Target, the flagellar secretion chaperone FliS from Zetaproteobacteria: MTGYKAYQGNQVDGATPLGLVLLTYDALYKSLGRARLGVESKDMMLESEQTARALEALIELSTSLNMEEGGEVAVNLARLYIYMNERLVSDMCSGSVVAIDETMALTQTLRDAWKGLDDRQRKPAMRSQASMGGMQTATAAYGY

Starting antibody Fv: VH: QVQLQQSGTELKKPGASVKISCKATGYTVILHATEWIKQRPGHGLEWIGEIFPLFAYINYNENFKGKATFTANTSSNTVYMQLSSLTSEDSAVYYCARVQNGTTIFYWGQGTLVTVSA VL: DIVMTQSQKFMSTSVGDRVSVTCKASQNIGNKLAWYQEKPGQSPKTLIYSTSNRHSGVPDRFTGSASGTDFTLTITNVQSEDLAEYFCQQNYVLPNTFGGGTKLEIK

Predicted starting complex, target first:
Amino acid sequence: MTGYKAYQGNQVDGATPLGLVLLTYDALYKSLGRARLGVESKDMMLESEQTARALEALIELSTSLNMEEGGEVAVNLARLYIYMNERLVSDMCSGSVVAIDETMALTQTLRDAWKGLDDRQRKPAMRSQASMGGMQTATAAYGY
Amino acid sequence: QVQLQQSGTELKKPGASVKISCKATGYTVILHATEWIKQRPGHGLEWIGEIFPLFAYINYNENFKGKATFTANTSSNTVYMQLSSLTSEDSAVYYCARVQNGTTIFYWGQGTLVTVSA
Amino acid sequence: DIVMTQSQKFMSTSVGDRVSVTCKASQNIGNKLAWYQEKPGQSPKTLIYSTSNRHSGVPDRFTGSASGTDFTLTITNVQSEDLAEYFCQQNYVLPNTFGGGTKLEIK
Repeated sequence: MTGYKAYQGNQVDGATPLGLVLLTYDALYKSLGRARLGVESKDMMLESEQTARALEALIELSTSLNMEEGGEVAVNLARLYIYMNERLVSDMCSGSVVAIDETMALTQTLRDAWKGLDDRQRKPAMRSQASMGGMQTATAAYGY
Repeated sequence: QVQLQQSGTELKKPGASVKISCKATGYTVILHATEWIKQRPGHGLEWIGEIFPLFAYINYNENFKGKATFTANTSSNTVYMQLSSLTSEDSAVYYCARVQNGTTIFYWGQGTLVTVSA
Repeated sequence: DIVMTQSQKFMSTSVGDRVSVTCKASQNIGNKLAWYQEKPGQSPKTLIYSTSNRHSGVPDRFTGSASGTDFTLTITNVQSEDLAEYFCQQNYVLPNTFGGGTKLEIK
């Protein structure tokens, strides 16, 4: 999954950095689902391949964080990604879906959180001077 | 089973302040936006604002800027709203609520009655 | 701010009837409309989100629909426990404003 990095360096068609983050969460979720199928069907090659893709997506999410401008938000996200990575590695090829299921739930929760934040950014209140401070911090965490 | 448990009824004098707590169980408050809603009889429901701790995001309805202040304590899994400089207009039931799918409320607290009288 | 209008403040119906609660948005809000039920002595409960999707545990006799900016919550086979106040809310732009409410009485 390289679209996140390419978007930061070579924005050609106007796709947003948040759009790339959401695509990475989708890829992570899909890989976890296929890894889960691998565990259930006792297909260790499928499980290993798809877990590796999930770990690659987590690396993309982690390495793209702007720790200098992202403040508390970047720290919170980094800690969550480290936790998810450790859970997946610990349970890899154990025959258990517990770590996969926990990580899938967290991925879905994070995806929904970012989408909710994006919705708030794309729909500013008319005539309102509502605070957007949290959105600025969140966009700074990923350089947008 | 998602639940939001709010602090109890408050009786206050004009000019005082009050801090209402909203303790979550079944989920982690840092990962979700929590909204605050005011309900006065005959005045319907009024959106006060929201806090989304993961993103360090707080948004107040313009009508409540300076009146309401939101904070969160992630270690106790609790969100707070403080109302300052209370007047009789602040007498209401206040709800905390968790949103899902953007900004739609899916879970409501039981409400906290605040009564302001001399 | 988007104004949400529930023109009927009170409605009366009988068990087994069909009733429709209406809500009009002051501008296009797409499908970003929710319905809440508040029974006497209880906090609000989410019934419908995104205009027509029932929240978990809500009976099929509650349905949501729309035509343009006119939104409708329809209750078929009304039961005595449907005695409540019903509110719409737009979820399109902040602040997410509510309708004024419709109190449903069961004869």

The site centers on two helical stretches of the target, around N76–L80 and T109–R120, and extends along the following loop to G134–A138. The heavy-chain CDR-H2 sets hydrophobic side chains against the target's L77, A113, W114 and L117, while heavy-chain E50 forms a salt bridge with the target's R120.

All structures and binding outcomes here are computed, and none has been measured. Numbering runs sequentially along each chain, with no antibody numbering scheme. Binder residues carry a heavy-chain or light-chain label, and unlabelled residues belong to the target. Each round mutates the reference, meaning the best design so far.

Round 1 tests heavy-chain F52L, and the variant's predicted affinity seems lower than that of the reference. The CDR-H2 phenylalanine packs against the target's A113, which leucine only grazes, and heavy-chain T103 loses its contact with R120. An alanine offers little protruding surface, so reaching it probably takes a large side chain. The starting design remains the reference.

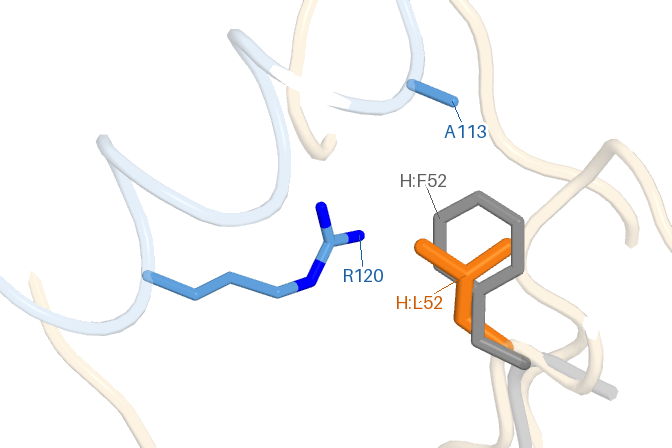
Heavy-chain F52L beside the target's A113 and R120, with the old side chain gray, the new one orange and target residues blue. Dashes in these pictures mark polar contacts in a single prediction; the text follows the consensus of the predictions, so the two can differ.

Round 2, heavy-chain L54E/A56S, sharply weakens predicted affinity. In the reference, the leucine rests on the target's L77 and the alanine lies lightly against E72, V73 and G134. The variant cannot be placed reliably, so its contacts are unknown. A carboxylate beside a hydrophobic helix face is a plausible cost, but the two mutations are not separated. Neither is kept.

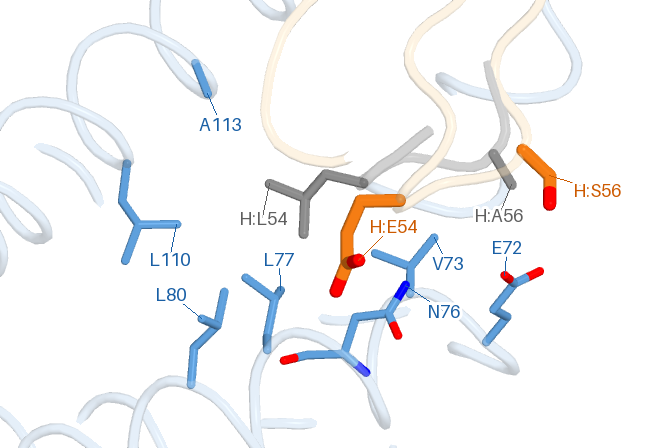
Heavy-chain L54E/A56S laid onto the earlier design's pose, near the target's E72, V73, N76 and L77.

In round 3, the affinity computed for heavy-chain E50Q/T103Q trails the reference by a wide margin. Both original residues touch the target's R120, the glutamate through a salt bridge. Glutamine keeps the glutamate's shape without its charge, which may leave the arginine poorly compensated. With no dependable pose and a second mutation in CDR-H3, that remains a guess. Both are dropped.

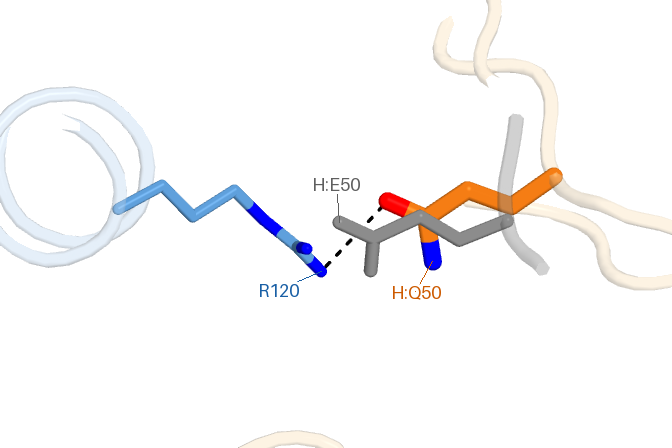
Heavy-chain E50Q and the target's R120.

Introducing heavy-chain Y57R in round 4 greatly lowers predicted affinity. The tyrosine spreads across the target's L117, R120, G134 and M135, whereas arginine holds only L117, and heavy-chain E50 stops packing against R120. The likely costs are the missing ring and a positive charge placed near the target's own arginine. The tyrosine stays.

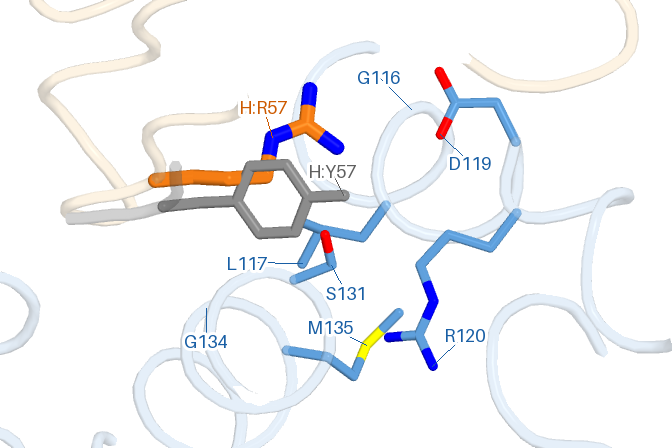
Heavy-chain Y57R among the target's L117, R120, G134 and M135.

Round 5 introduces heavy-chain A56V, which increases modelled affinity. Where alanine only brushes the target, valine packs against E72 and V73. Its extra methyl groups appear to fill a gap between CDR-H2 and this helix without adding a polar group that needs a partner. This variant becomes the reference.

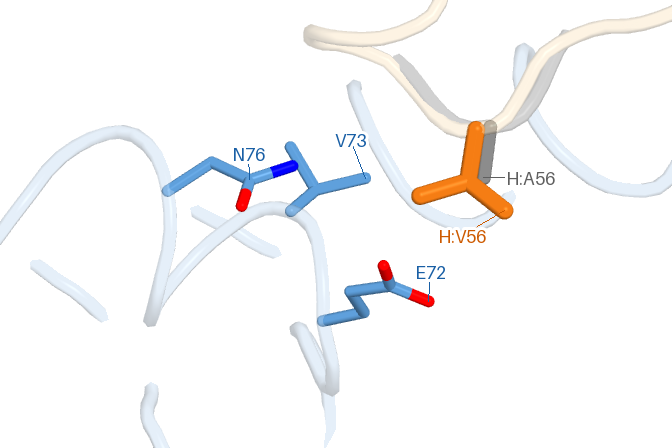
Heavy-chain A56V facing the target's E72, V73 and N76.

With heavy-chain H32Y/V99T in round 6, predicted affinity appears higher than that of the reference. The CDR-H1 histidine hardly reaches the target's T109, while tyrosine packs on it. In CDR-H3, threonine has about the shape of valine but turns a glancing contact with R120 into a hydrogen bond. Heavy-chain E35 also gains a salt bridge to R120, and heavy-chain I58 a backbone hydrogen bond to M132. Better packing and fuller pairing of the arginine could both contribute, and the mutations are carried forward together.

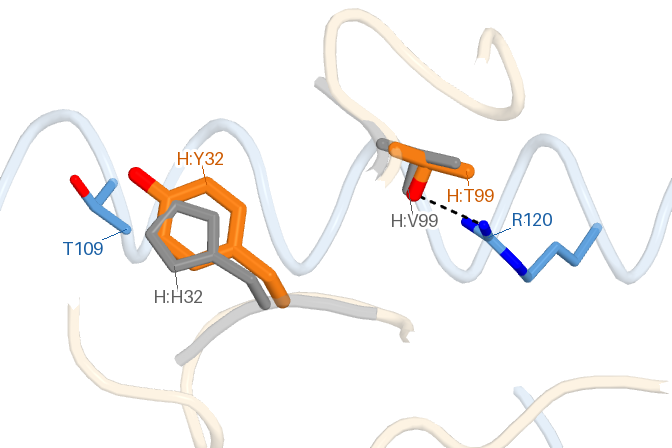
Heavy-chain H32Y/V99T with the target's T109 and R120.

Round 7, heavy-chain A33F with light-chain N96W, leaves predicted affinity about as it is. Both original side chains sit at the edge of contact. The new phenylalanine covers the target's G116, L117 and R120, and the tryptophan also lies against R120. The pose shifts, however: light-chain Y92 engages R122 and heavy-chain N101 meets D112, while heavy-chain I30 and P53 lose N76. Gains on one side of the site may be offset on the other. The reference is unchanged.

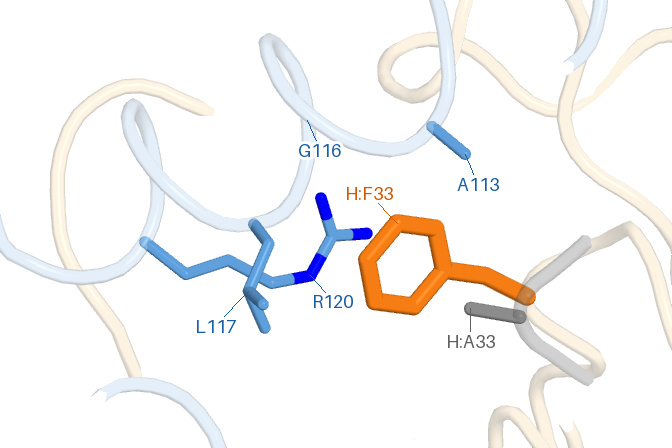
Heavy-chain A33F against the target's G116, L117 and R120.

In round 8, the affinity expected from heavy-chain E50D roughly equals that of the reference. The shorter aspartate preserves both the packing and the salt bridge with the target's R120, suggesting that charge matters more here than length. Hydrogen bonds to the target's R127, A130 and M132 disappear and one to R122 forms, with little net effect. The glutamate is retained.

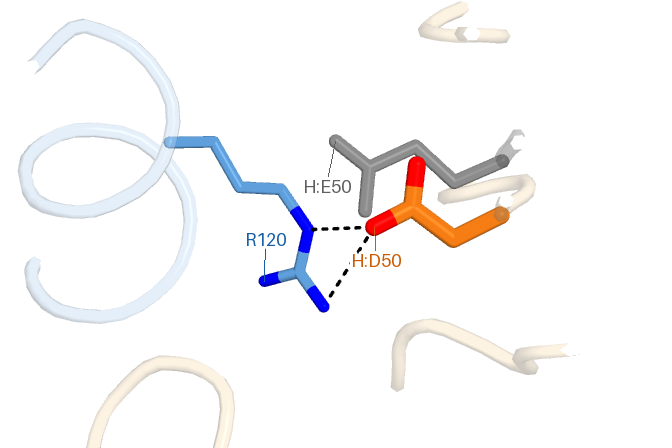
Heavy-chain E50D beside the target's R120.

Introducing heavy-chain F55L/Y57S in round 9 lowers predicted affinity steeply. In the reference, the phenylalanine sits among the target's A113, W114, L117 and A138, and the tyrosine covers L117, R120 and G134. No reliable pose emerges for the variant. Removing both rings presumably strips away much of the hydrophobic center of the interface, though this round cannot divide the loss between them. The pair is discarded.

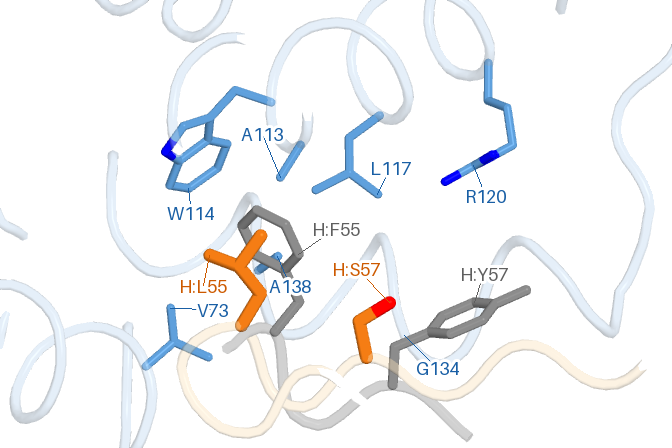
Heavy-chain F55L/Y57S near the target's A113, W114, L117, R120 and A138.

Round 10 combines heavy-chain F52W with light-chain P95G and leaves modelled affinity essentially unchanged. Tryptophan keeps the contact with the target's A113 and extends to G116, L117 and R120. Glycine gives up most of the CDR-L3 proline's packing on R127, and heavy-chain L54 no longer packs on N76. The larger ring seems to be accommodated, but any benefit could be masked by the glycine. Neither is adopted.

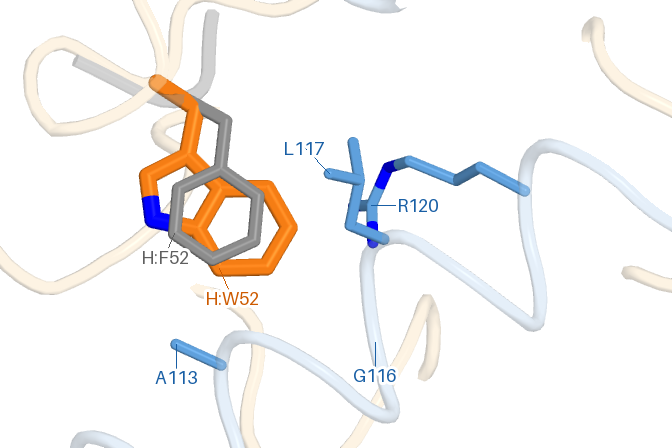
Heavy-chain F52W with the target's A113, G116, L117 and R120.

For heavy-chain F55E with light-chain P95G in round 11, predicted affinity looks far lower than that of the reference. The glutamate keeps L117 but leaves the target's A113, W114 and A138, instead hydrogen bonding to the backbone of G3 and Y4. The glycine makes no lasting contact, the pose moves, and CDR-H2 loses its backbone hydrogen bonds to N76. Since the same glycine was tolerated in round 10, a charge in a hydrophobic pocket is the likelier cause. Both mutations are set aside.

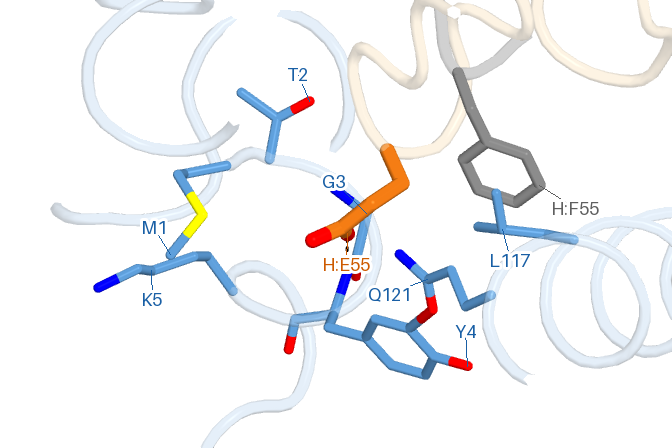
Heavy-chain F55E near the target's G3, Y4 and L117.

Round 12, heavy-chain Y57S with light-chain V93A, weakens predicted affinity severely. Serine only skims the surface the tyrosine covered, and alanine gives up the valine's packing on the target's P124, A125 and M126. The binder shifts, losing the salt bridge from heavy-chain E35 to R120 and backbone hydrogen bonds to A130 and M132. Both side chains seem too small to hold their parts of the site, and the reference stands.

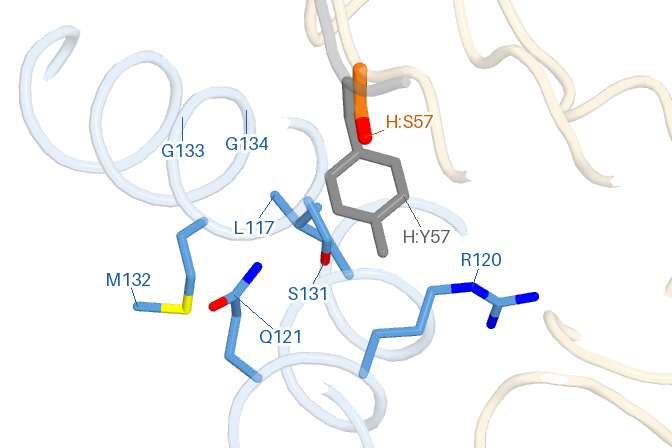
Heavy-chain Y57S beside the target's L117, R120, S131 and G134.

In round 13, the affinity predicted for heavy-chain Y57S alone trails that of the reference. Packing on the target's L117 and R120 vanishes, leaving a faint touch on G134, and the shifted pose loses hydrogen bonds to R127, A130 and M132. This isolates a cost for removing the ring. The loss is smaller than in rounds 9 and 12, suggesting that heavy-chain F55L and light-chain V93A each add a penalty in that setting. The serine is not kept.

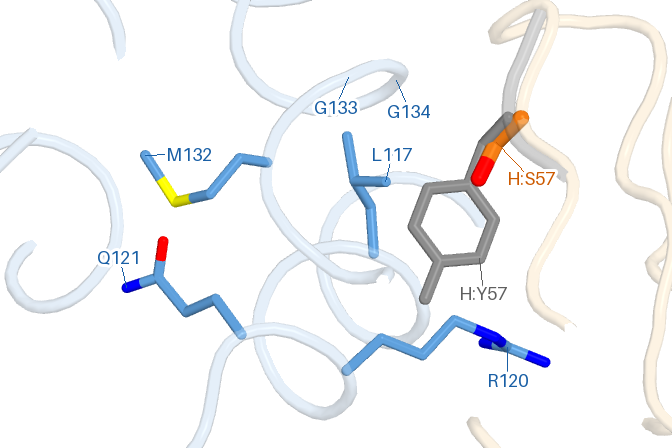
Heavy-chain Y57S near the target's L117, R120 and G134.

Introducing heavy-chain I30F/A33F with light-chain N96W in round 14 raises predicted affinity. As in round 7, heavy-chain F33 covers the target's G116, L117 and R120, and light-chain W96 packs on R120. This time heavy-chain F30 holds the N76 contact that isoleucine lost, and heavy-chain L54 takes over L80 from heavy-chain L31. Heavy-chain I30F is the only difference from round 7, so it tips the balance in this combination, perhaps by keeping CDR-H1 against the helix. It is not tested alone. All three mutations enter the reference.

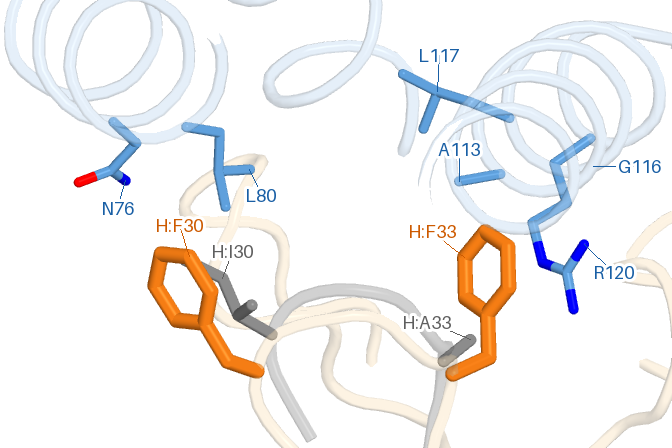
Heavy-chain I30F/A33F with the target's N76, L80, G116, L117 and R120.

Round 15 brings in heavy-chain L31Y/Y32S with light-chain Y92T, and modelled affinity falls a long way. Heavy-chain Y31 adds the target's L80 and L106 to the leucine's contact with T109. However, heavy-chain S32 loses both the packing and the hydrogen bond at T109, and light-chain T92 loses both at R122. Removing two engaged tyrosines probably outweighs adding one, although the individual effects are unresolved. None is carried forward.

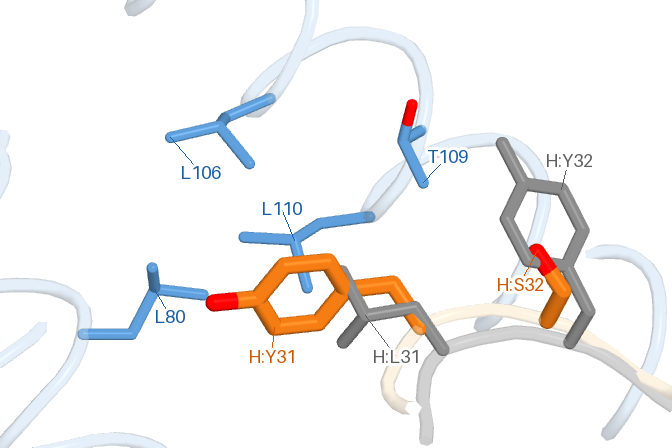
Heavy-chain L31Y/Y32S beside the target's L80, L106 and T109.

With heavy-chain L54R and light-chain Y92W in round 16, predicted affinity appears much lower than that of the reference. The leucine packs on the target's N76, L77 and L80 and makes a backbone hydrogen bond to N76, while arginine merely brushes V73 and N76. The pose shifts, and heavy-chain F30 and V56 lose N76 and E72, respectively. Tryptophan preserves the tyrosine's contacts with R122, so suspicion falls mainly on a charged side chain facing the target's leucines. The reference is retained.

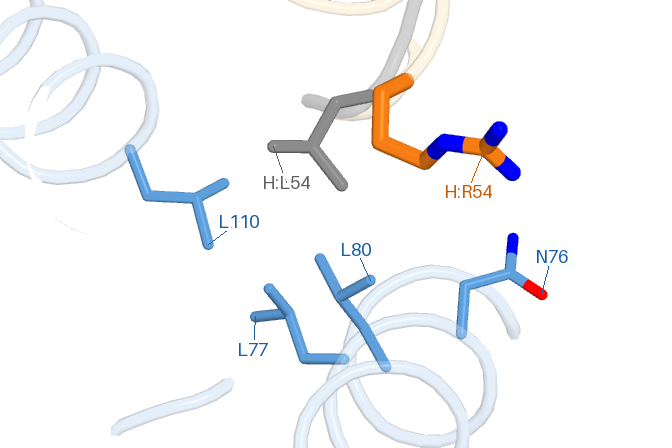
Heavy-chain L54R near the target's N76, L77 and L80.

Round 17, heavy-chain L54Y/G102T with light-chain V93E, greatly weakens predicted affinity. Tyrosine keeps the target's N76 and L80 but misses L77, and heavy-chain F30 loses N76. Glutamate keeps only K123 from the valine's contacts along R122–P124, despite that loop's positive charge. Threonine in CDR-H3 adds packing on D112, K115 and G116 and a hydrogen bond to D119. Lost hydrophobic fit may outweigh these additions, but the contacts do not clearly explain so large a drop. The mutations are dropped.

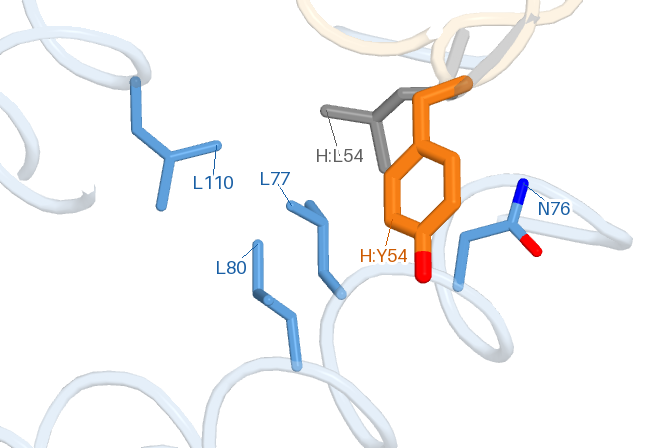
Heavy-chain L54Y against the target's N76, L77 and L80.

The best design overall is the round 14 variant, carrying heavy-chain I30F/H32Y/A33F/A56V/V99T and light-chain N96W. Its interface is modelled with confidence, and its predicted affinity is far above that of the starting antibody.

Final design: VH: QVQLQQSGTELKKPGASVKISCKATGYTVFLYFTEWIKQRPGHGLEWIGEIFPLFVYINYNENFKGKATFTANTSSNTVYMQLSSLTSEDSAVYYCARTQNGTTIFYWGQGTLVTVSA VL: DIVMTQSQKFMSTSVGDRVSVTCKASQNIGNKLAWYQEKPGQSPKTLIYSTSNRHSGVPDRFTGSASGTDFTLTITNVQSEDLAEYFCQQNYVLPWTFGGGTKLEIK

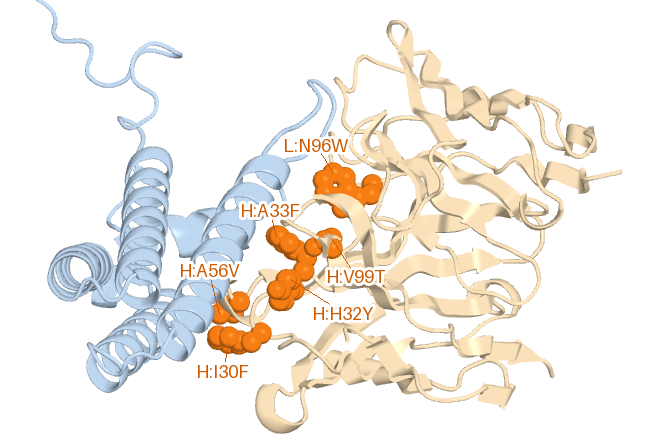
The final complex, with the target pale blue, the binder pale orange and side chains that differ from the start as orange spheres.

For this target, the predictions favor a hydrophobic CDR-H2 with aromatic rings at heavy-chain positions 52, 55 and 57, covering the target's A113, W114, L117 and R120. The neighboring helix suits aliphatic side chains, with heavy-chain L54 on L77 and L80 and heavy-chain V56 on E72 and V73. In CDR-H1, heavy-chain F30 meets N76 and heavy-chain Y32 meets T109, each introduced as part of a combination.

The target's R120 is best served in these models by acids and rings together. Heavy-chain E35 and E50 pair with its charge, aspartate is tolerated at heavy-chain position 50, and heavy-chain F33 and light-chain W96 pack against it. Along the target's R122–P124 loop, the favored design has an aromatic light-chain Y92 and a compact, hydrophobic light-chain V93.

The predictions argue against charged residues at heavy-chain positions 54, 55 and 57, against shrinking the interface aromatics and, more tentatively, against neutralizing heavy-chain E50. Added bulk is favored only when the existing contacts largely survive, particularly those around the target's N76 and L77.